The target is a bacterial YlxR family protein: MKGHIPERTCVGCRRKAPKGQFVRVARAPGGGVSIDPTGRSPGRGAYVCPREGCVRQARKRRALSRALRVEVDEGFYDELLRYVLRLRGPQD

The starting binder is a nanobody (VHH), numbered sequentially along the chain: QVQLQESGGGLVQAGGSLRLSCAVSGISSSDYFMYWYRQAPGKQRELVAIIGLFGYTNYADSAKGRFTISRDNTKNTVYLQMDNLKPEDTAVYYCNAQSRSGEYWGQGTQVTVSS

Predicted complex (target, then binder):
């Protein structure tokens, strides 16, 4: 087996995979929700596949709010969707 | 090489306002998320505000309603407008840029709010 990489679960589709396959969303201590492109931001994290469908499913199920224990507004999901689409390019 | 330079800190009376700036060079304004953090003596560094690539903003509970983060992409500069300042806001304020290529910090600017 090659190297140890912790696994995480997508909050949208529930797929398990090495954490590097996901976009990390972080809630900083004291509040504030952000996309965490380095994977090293402090605070509680949640993970979503870099796919439009997983972001939309997470929005529909309010999965980020549950995972981060804070209300995650529509503006954040719009930012996350645009970010994921940029990573994968148009029409994946 | 990416550089972040904070400015705008200083001494202000409670109830007053300050505007912090973070001038960014070496990376395009379209390629980084910007964060403002602060650290008071004896305390852990804490997040204050976030601005994303596409206009999203978010604030720590202590900053909501009083602080506003914004960016001017033509100047590659991010701002933190701080209104109704309180002694509890006294800290060193740092800007932090995060991108897929790396994480970058400024040197910090002191904000002191007297009662």
């Amino acid at each position: 087996m090659k190297g140890h990489i912790p696994e995480r679960t997508c909050v949208g589709c529930r797929r398990k995979a090495p954490k590097g396959q996901f976009v990390r969303v972080a809630r900083a201590p004291g509040g504030g929700v952000s996309i965490d492109p380095t994977g090293r931001s402090p605070g509680r994290g949640a993970y979503v596949c870099p796919r439009e469908g997983c972001v939309r499913q997470a929005r529909k199920r309010r999965a980020l709010s549950r995972a981060l224990r804070v209300e995650v507004d529509e503006g954040f999901y719009d930012e996350l969707l645009r970010y994921v689409l940029r990573l994968r390019g148009p029409q994946d | 090489q990416v550089q972040l330079q904070e400015s705008g800190g200083g001494l202000v009376q409670a109830g007053g306002s300050l505007r912090l700036s973070c001038a960014v060079s070496g990376i395009s304004s379209s390629d980084y998320f910007m964060y403002w953090y602060r650290q008071a003596p004896g305390k852990q560094r804490e997040l204050v505000a976030i601005i994303g690539l596409f206009g999203y903003t978010n604030y720590a509970d202590s900053a909501k309603g009083r602080f506003t983060i914004s960016r001017d992409n033509t100047k590659n500069t991010v701002y933190l407008q701080m209104d109704n300042l309180k002694p509890e806001d006294t800290a060193v304020y740092y800007c932090n840029a995060q991108s897929r290529s790396g994480e970058y910090w400024g040197q910090g600017t002191q904000v002191t709010v007297s009662s």

All complexes described here were modeled, and the binding outcomes drawn from them are predictions, not measurements.

## Candidate 1: L53Y

With L53Y in the binder's CDR2, predicted binding was reduced. The leucine had rested against Y83 on a target helix and hydrogen-bonded through its backbone to target E79. Tyrosine kept both interactions, but binder F33 lost contact with target P37. The larger ring may have disturbed neighboring packing without adding anything of its own.

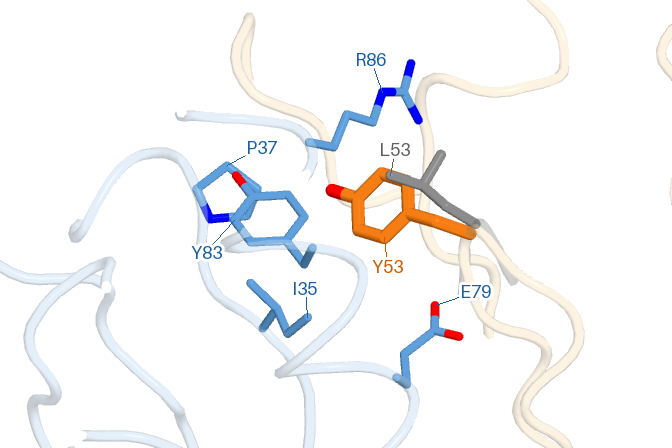
L53Y near target I35, P37, E79, Y83 and R86, with the old side chain in gray, the new one in orange and target residues in blue. Only one of the repeated predictions is pictured each time, with dashes for its possible hydrogen bonds; the text follows the consensus of the predictions, so the two can differ.

## Candidate 2: S30D

The CDR1 substitution S30D was predicted to be neutral, so the starting design stayed in place. Serine and aspartate made the same backbone hydrogen bond to target R86, and the new negative charge formed no salt bridge with it. Binder Y56 gained a backbone hydrogen bond to target E79, with no evident benefit.

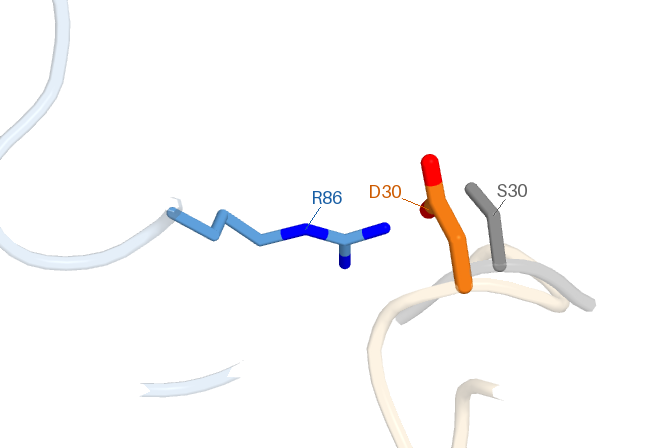
S30D beside target R86.

## Candidate 3: F54L

F54L, in CDR2, was strongly disfavored by the calculation. The phenylalanine had lain along the target helix against E79, R82, Y83 and R86, with its backbone hydrogen-bonded to E79. The leucine variant could not be placed reliably on the target. Leucine is hydrophobic too, but probably lacked the broad, flat face needed to cover this patch.

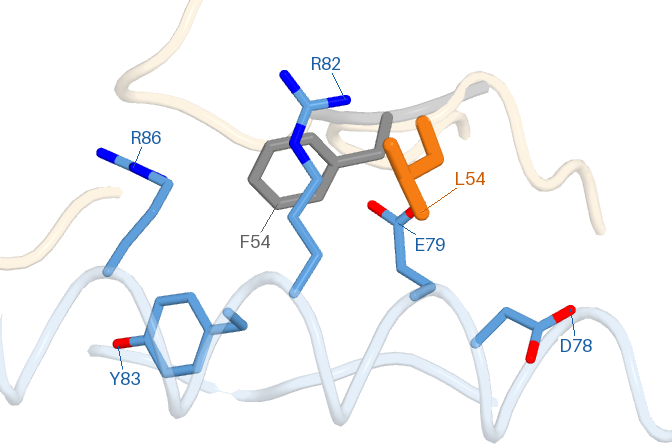
F54L with target E79, R82, Y83 and R86.

## Candidate 4: I50L

Predicted binding was essentially unchanged by I50L in CDR2, and the substitution was not kept. Isoleucine had sat against G32 and S34 on a target strand, whereas leucine only grazed V33. Giving up that packing cost little, which suggests it was a minor part of the interface.

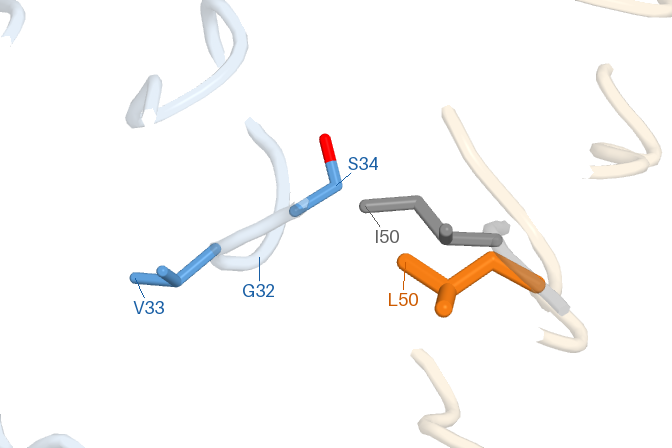
I50L next to target G32, V33 and S34.

## Candidate 5: F54Y

F54Y ranked about level with the starting design and was not adopted. Tyrosine preserved the backbone hydrogen bond to target E79 and the packing against E79, R82 and Y83, though not against R86. Set beside the leucine result, this pointed to the aromatic ring as the important feature, with the hydroxyl merely tolerated.

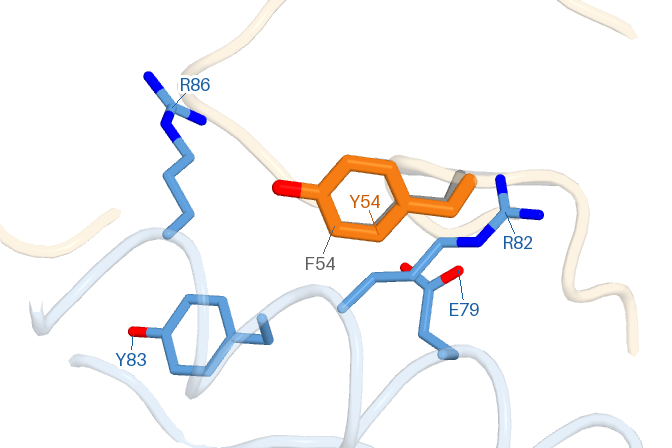
F54Y with target E79, R82, Y83 and R86.

## Candidate 6: F33W

The calculation neither favored nor disfavored F33W in CDR1, so phenylalanine stayed. It had touched target I35, P37 and Y83, bridging strand, loop and helix, while tryptophan retained only I35. The contacts do not explain why the narrower reach carried no clear penalty.

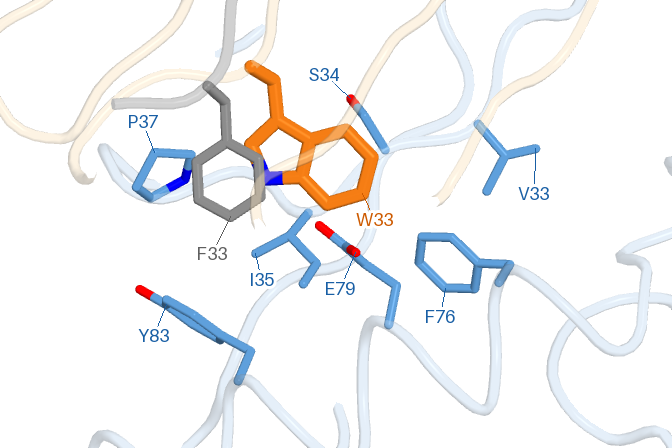
F33W among target residues including I35, P37 and Y83.

## Candidate 7: F54I

F54I ranked far lower than the starting design. No dependable binding pose emerged once the ring covering target E79, R82, Y83 and R86 was gone. Isoleucine thus fared like leucine, strengthening the inference that hydrophobicity alone was not enough here.

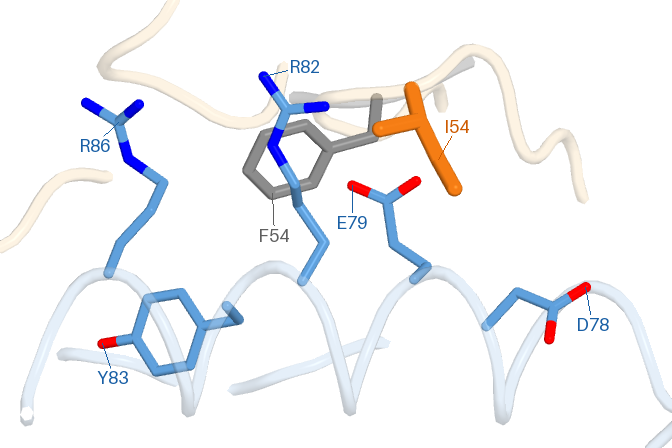
F54I with target E79, R82, Y83 and R86.

## Candidate 8: Q98R

Q98R, in CDR3, improved predicted binding and became the best design so far. Glutamine had hydrogen-bonded to target S41, whereas arginine lay against P37 in a target loop. Binder Y56 also gained a backbone hydrogen bond to target E79. Arginine's long aliphatic stem can pack well against proline, which may have helped. The Y56 bond was a less convincing explanation, since it had also appeared with the neutral S30D.

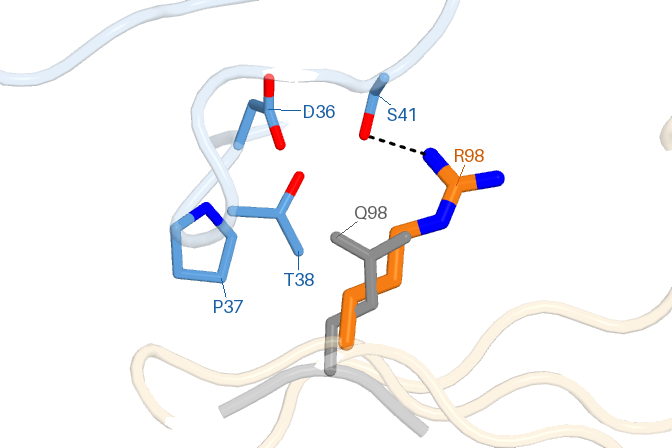
Q98R near target D36, P37, T38 and S41.

## Candidate 9: Y56I

On the Q98R background, Y56I in CDR2 was predicted to be highly deleterious. Tyrosine had hydrogen-bonded to the backbone of target V33, packed against G75, F76 and E79, and bonded to E79 through its own backbone. Isoleucine kept only the packing with G75 and E79. Binder N58 picked up contacts with target G32 and V33, but these apparently could not replace a side chain that linked strand and helix.

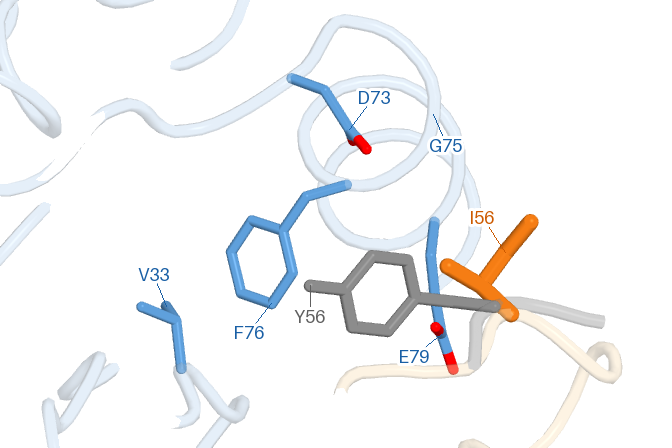
Y56I with target V33, G75, F76 and E79.

## Candidate 10: Y56D/N58S

The paired CDR2 substitutions Y56D/N58S sharply reduced predicted binding, and the modeled complex was too uncertain to read contacts from. Previously, binder Y56 had spanned target V33 and the helix, while N58 had only brushed G32. Replacing the ring with a short acid near target D73 and E79 is a plausible cause, although the two substitutions were not separated.

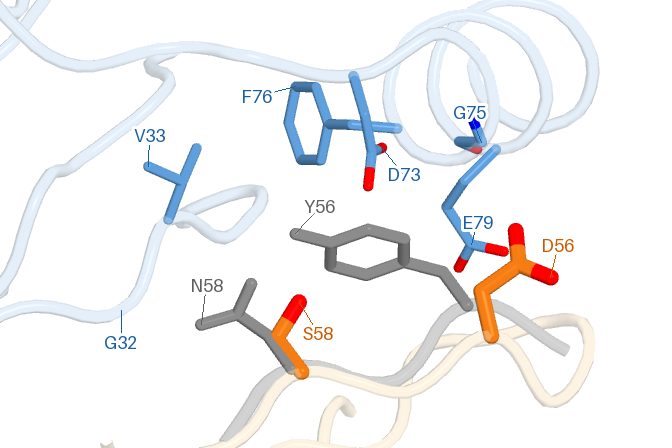
Y56D/N58S laid onto the earlier design's pose, with target G32, V33, D73, G75, F76 and E79.

## Candidate 11: E103Q

E103Q, in CDR3, left predicted binding about where it was and was not carried forward. Glutamate had made only marginal contact with target T38, and glutamine had no consistent partner. Elsewhere, binder Y56 gained a hydrogen bond and packing with target D73 and binder N58 settled against G32, while binder R98 left P37. The charge at this peripheral position seemed to matter little.

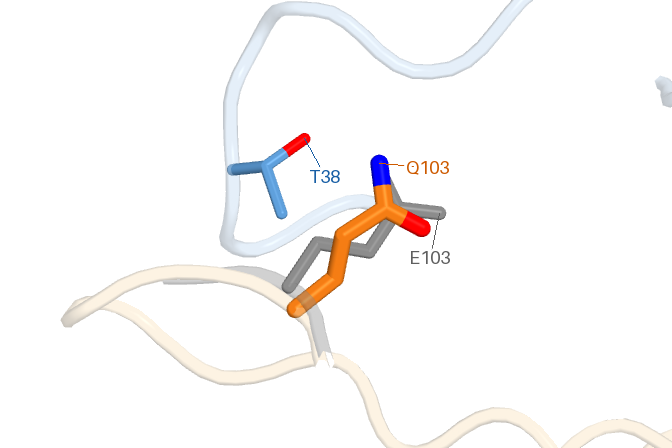
E103Q near target T38.

## Candidate 12: Y56M

The calculation heavily disfavored Y56M. Methionine preserved the packing with target G75, F76 and E79 and the backbone bond to E79, but could not make tyrosine's hydrogen bond to the V33 backbone. Binder F54 lost its backbone bond to E79, and binder N58 again moved onto target G32 and V33. Even with the helix contacts retained, a flexible chain seemed a poor replacement for a rigid ring with a polar tip.

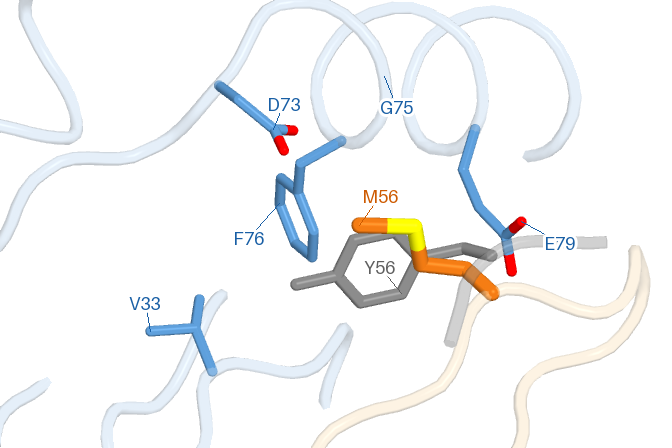
Y56M with target V33, G75, F76 and E79.

## Candidate 13: L53F

L53F ranked far below the best design so far. Like leucine, phenylalanine touched target Y83 and made the backbone hydrogen bond to E79. Target R86 even gained a hydrogen bond from binder S30 and a salt bridge with binder D31, so the contacts do not account for the drop. Together with L53Y, the result suggested that an aromatic ring fit this position poorly.

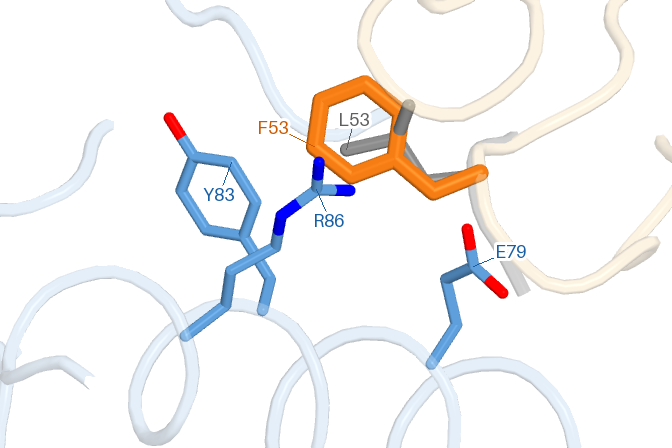
L53F with target E79, Y83 and R86.

## Candidate 14: G52L

G52L, in CDR2, was predicted to be beneficial and joined Q98R in the best design so far. Glycine had scarcely reached target E79. Leucine contacted S34 and I35 on the strand and F76 and E79 on the helix, probably filling a partly hydrophobic space that glycine had left empty. The surrounding loop also engaged more fully: binder G55 gained a backbone hydrogen bond to target E79, and binder Y56 gained a hydrogen bond and packing with target D73.

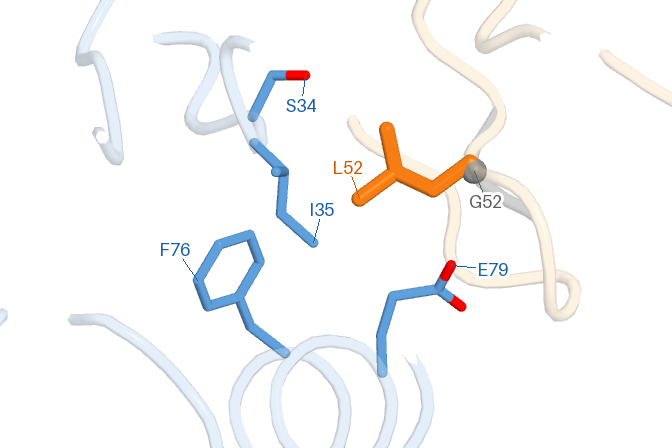
G52L with target S34, I35, F76 and E79.

## Candidate 15: F54Q

Predicted binding fell steeply when F54Q was added to G52L/Q98R. In that design, phenylalanine had lain against target E79, R82 and Y83 and kept its backbone bond to E79. With glutamine, no trustworthy pose was found. A polar side chain might seem suited to such charged neighbors, but their long carbon stems and the Y83 ring probably offered a surface better matched by an aromatic face.

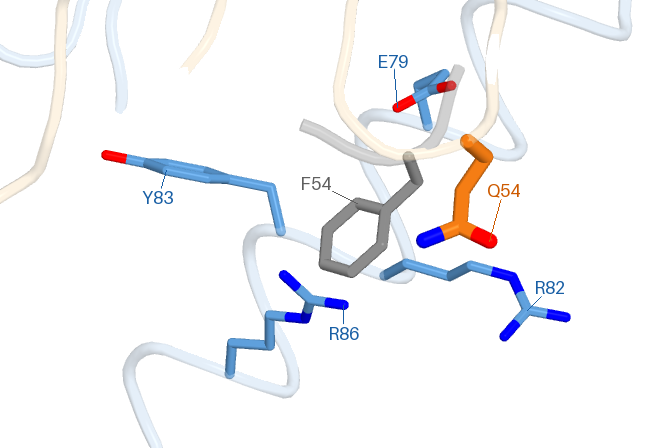
F54Q with target E79, R82, Y83 and R86.

## Candidate 16: R98A/S99D

R98A/S99D, in CDR3, ranked higher and was carried forward with G52L. In the preceding model, binder R98 had touched target T38 and hydrogen-bonded to S41. Alanine only skimmed P37 and T38, as did both serine and aspartate at position 99.

The new contacts appeared in the binder's framework, where L47 met target A28 and D61 formed a backbone-to-backbone hydrogen bond with target G30. Meanwhile, binder S30 lost its backbone bond to target R86, and binder L52 lost contact with target S34. The nanobody may have settled slightly differently, and its lower net charge may have suited this arginine-rich target. Neither substitution can be credited alone, but arginine at 98 was evidently dispensable in this combination.

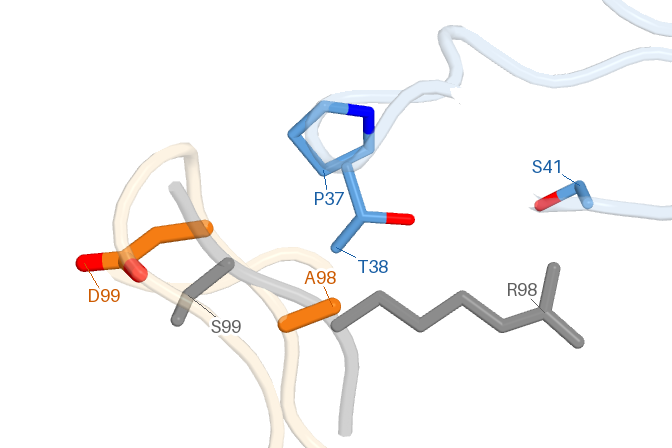
R98A/S99D near target P37, T38 and S41.

## Candidate 17: N58R

N58R, in CDR2, was strongly disfavored relative to G52L/R98A/S99D. Asparagine had nestled against target G32 and hydrogen-bonded to the V33 backbone, whereas arginine made only glancing contact with G32, V33 and D73. Binder S30 regained its backbone bond to target R86, but the salt bridge from binder D31 to R86 disappeared. Binder L47 and I50 also lost their packing with target A28 and G32, respectively. Arginine was probably too long to sit so close to the strand.

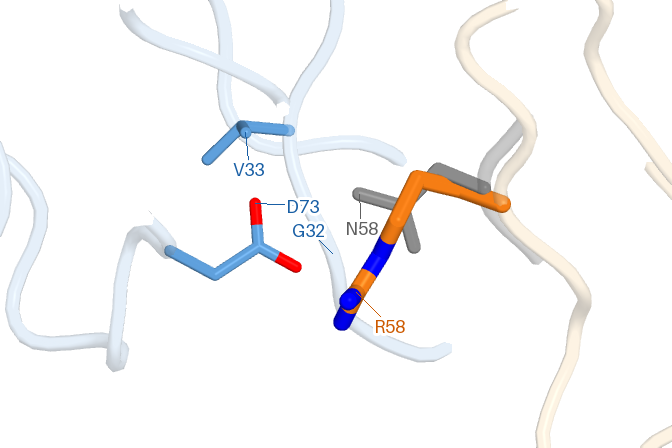
N58R with target G32, V33 and D73.

## Candidate 18: D31Y

The CDR1 substitution D31Y greatly reduced predicted binding. Aspartate had formed a salt bridge with target R86. Tyrosine still hydrogen-bonded to that arginine and packed against it, but the charge pairing was gone, and binder G55 lost its backbone bond to target E79. A negative charge appeared to serve better here than added contact area.

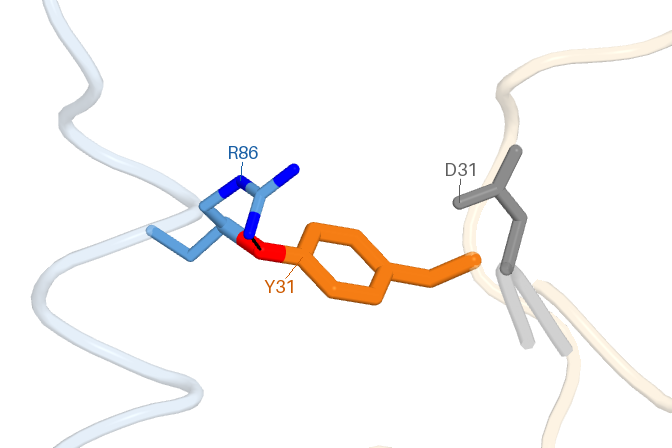
D31Y beside target R86.

## Candidate 19: F54I/G55H

F54I/G55H, in CDR2, was predicted to be markedly deleterious. Both positions kept their backbone hydrogen bonds to target E79, but isoleucine reached only E79 and R82, giving up phenylalanine's contacts with Y83 and R86. Histidine added no interaction, and binder Y56 lost its hydrogen bond to target D73. The drop was consistent with the earlier F54I result, though the share due to G55H remains unknown.

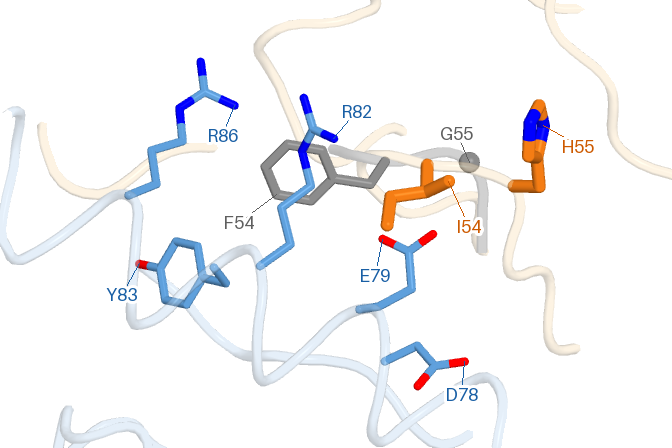
F54I/G55H with target E79, R82, Y83 and R86.

## The final design and the target's preferences

The best design overall was candidate 16, carrying G52L/R98A/S99D. It ranked far higher than the starting nanobody, and its interface was modeled with confidence.

Final sequence: QVQLQESGGGLVQAGGSLRLSCAVSGISSSDYFMYWYRQAPGKQRELVAIILLFGYTNYADSAKGRFTISRDNTKNTVYLQMDNLKPEDTAVYYCNAADRSGEYWGQGTQVTVSS

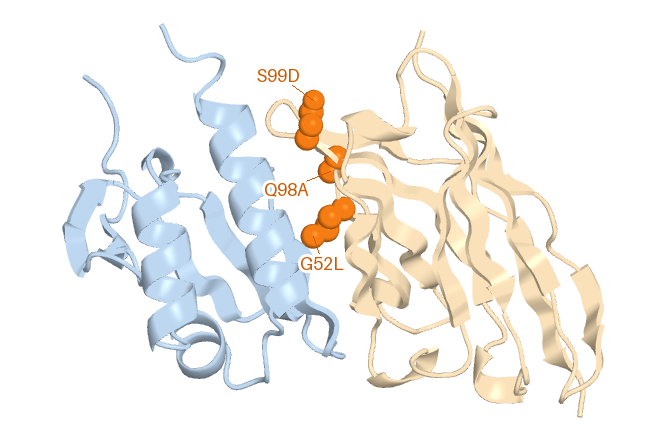
The final complex, with the target in pale blue, the binder in pale orange and the side chains that differ from the start as orange spheres.

The predictions favored a binder whose CDR2 fit closely along the target helix from G75 to R86 and the adjacent strand from G32 to I35. Target E79 was central, hydrogen-bonding with the backbone of binder residues 53 to 56. Within that loop, the calculation preferred leucine at 52 to fill the space by target I35 and F76, and leucine at 53 against target Y83. It also favored phenylalanine or tyrosine at 54 across the helix, and tyrosine at 56 to cover target G75 and F76 and hydrogen-bond to D73 or the V33 backbone.

Around that core, the predictions favored a compact asparagine at 58 against the strand and aspartate at 31 opposite target R86. Binder F33, Y35, L47, D61 and R100 made further contacts, though only F33 among them was varied. The substitutions tried at 30, 33, 50 and 103 made little difference, and alanine at 98 with aspartate at 99 was favored as a pair despite little direct contact.

The changes to avoid, according to the predictions, were non-aromatic residues at 54 or 56, aromatic ones at 53, arginine at 58, and trading the acid at 31 for tyrosine.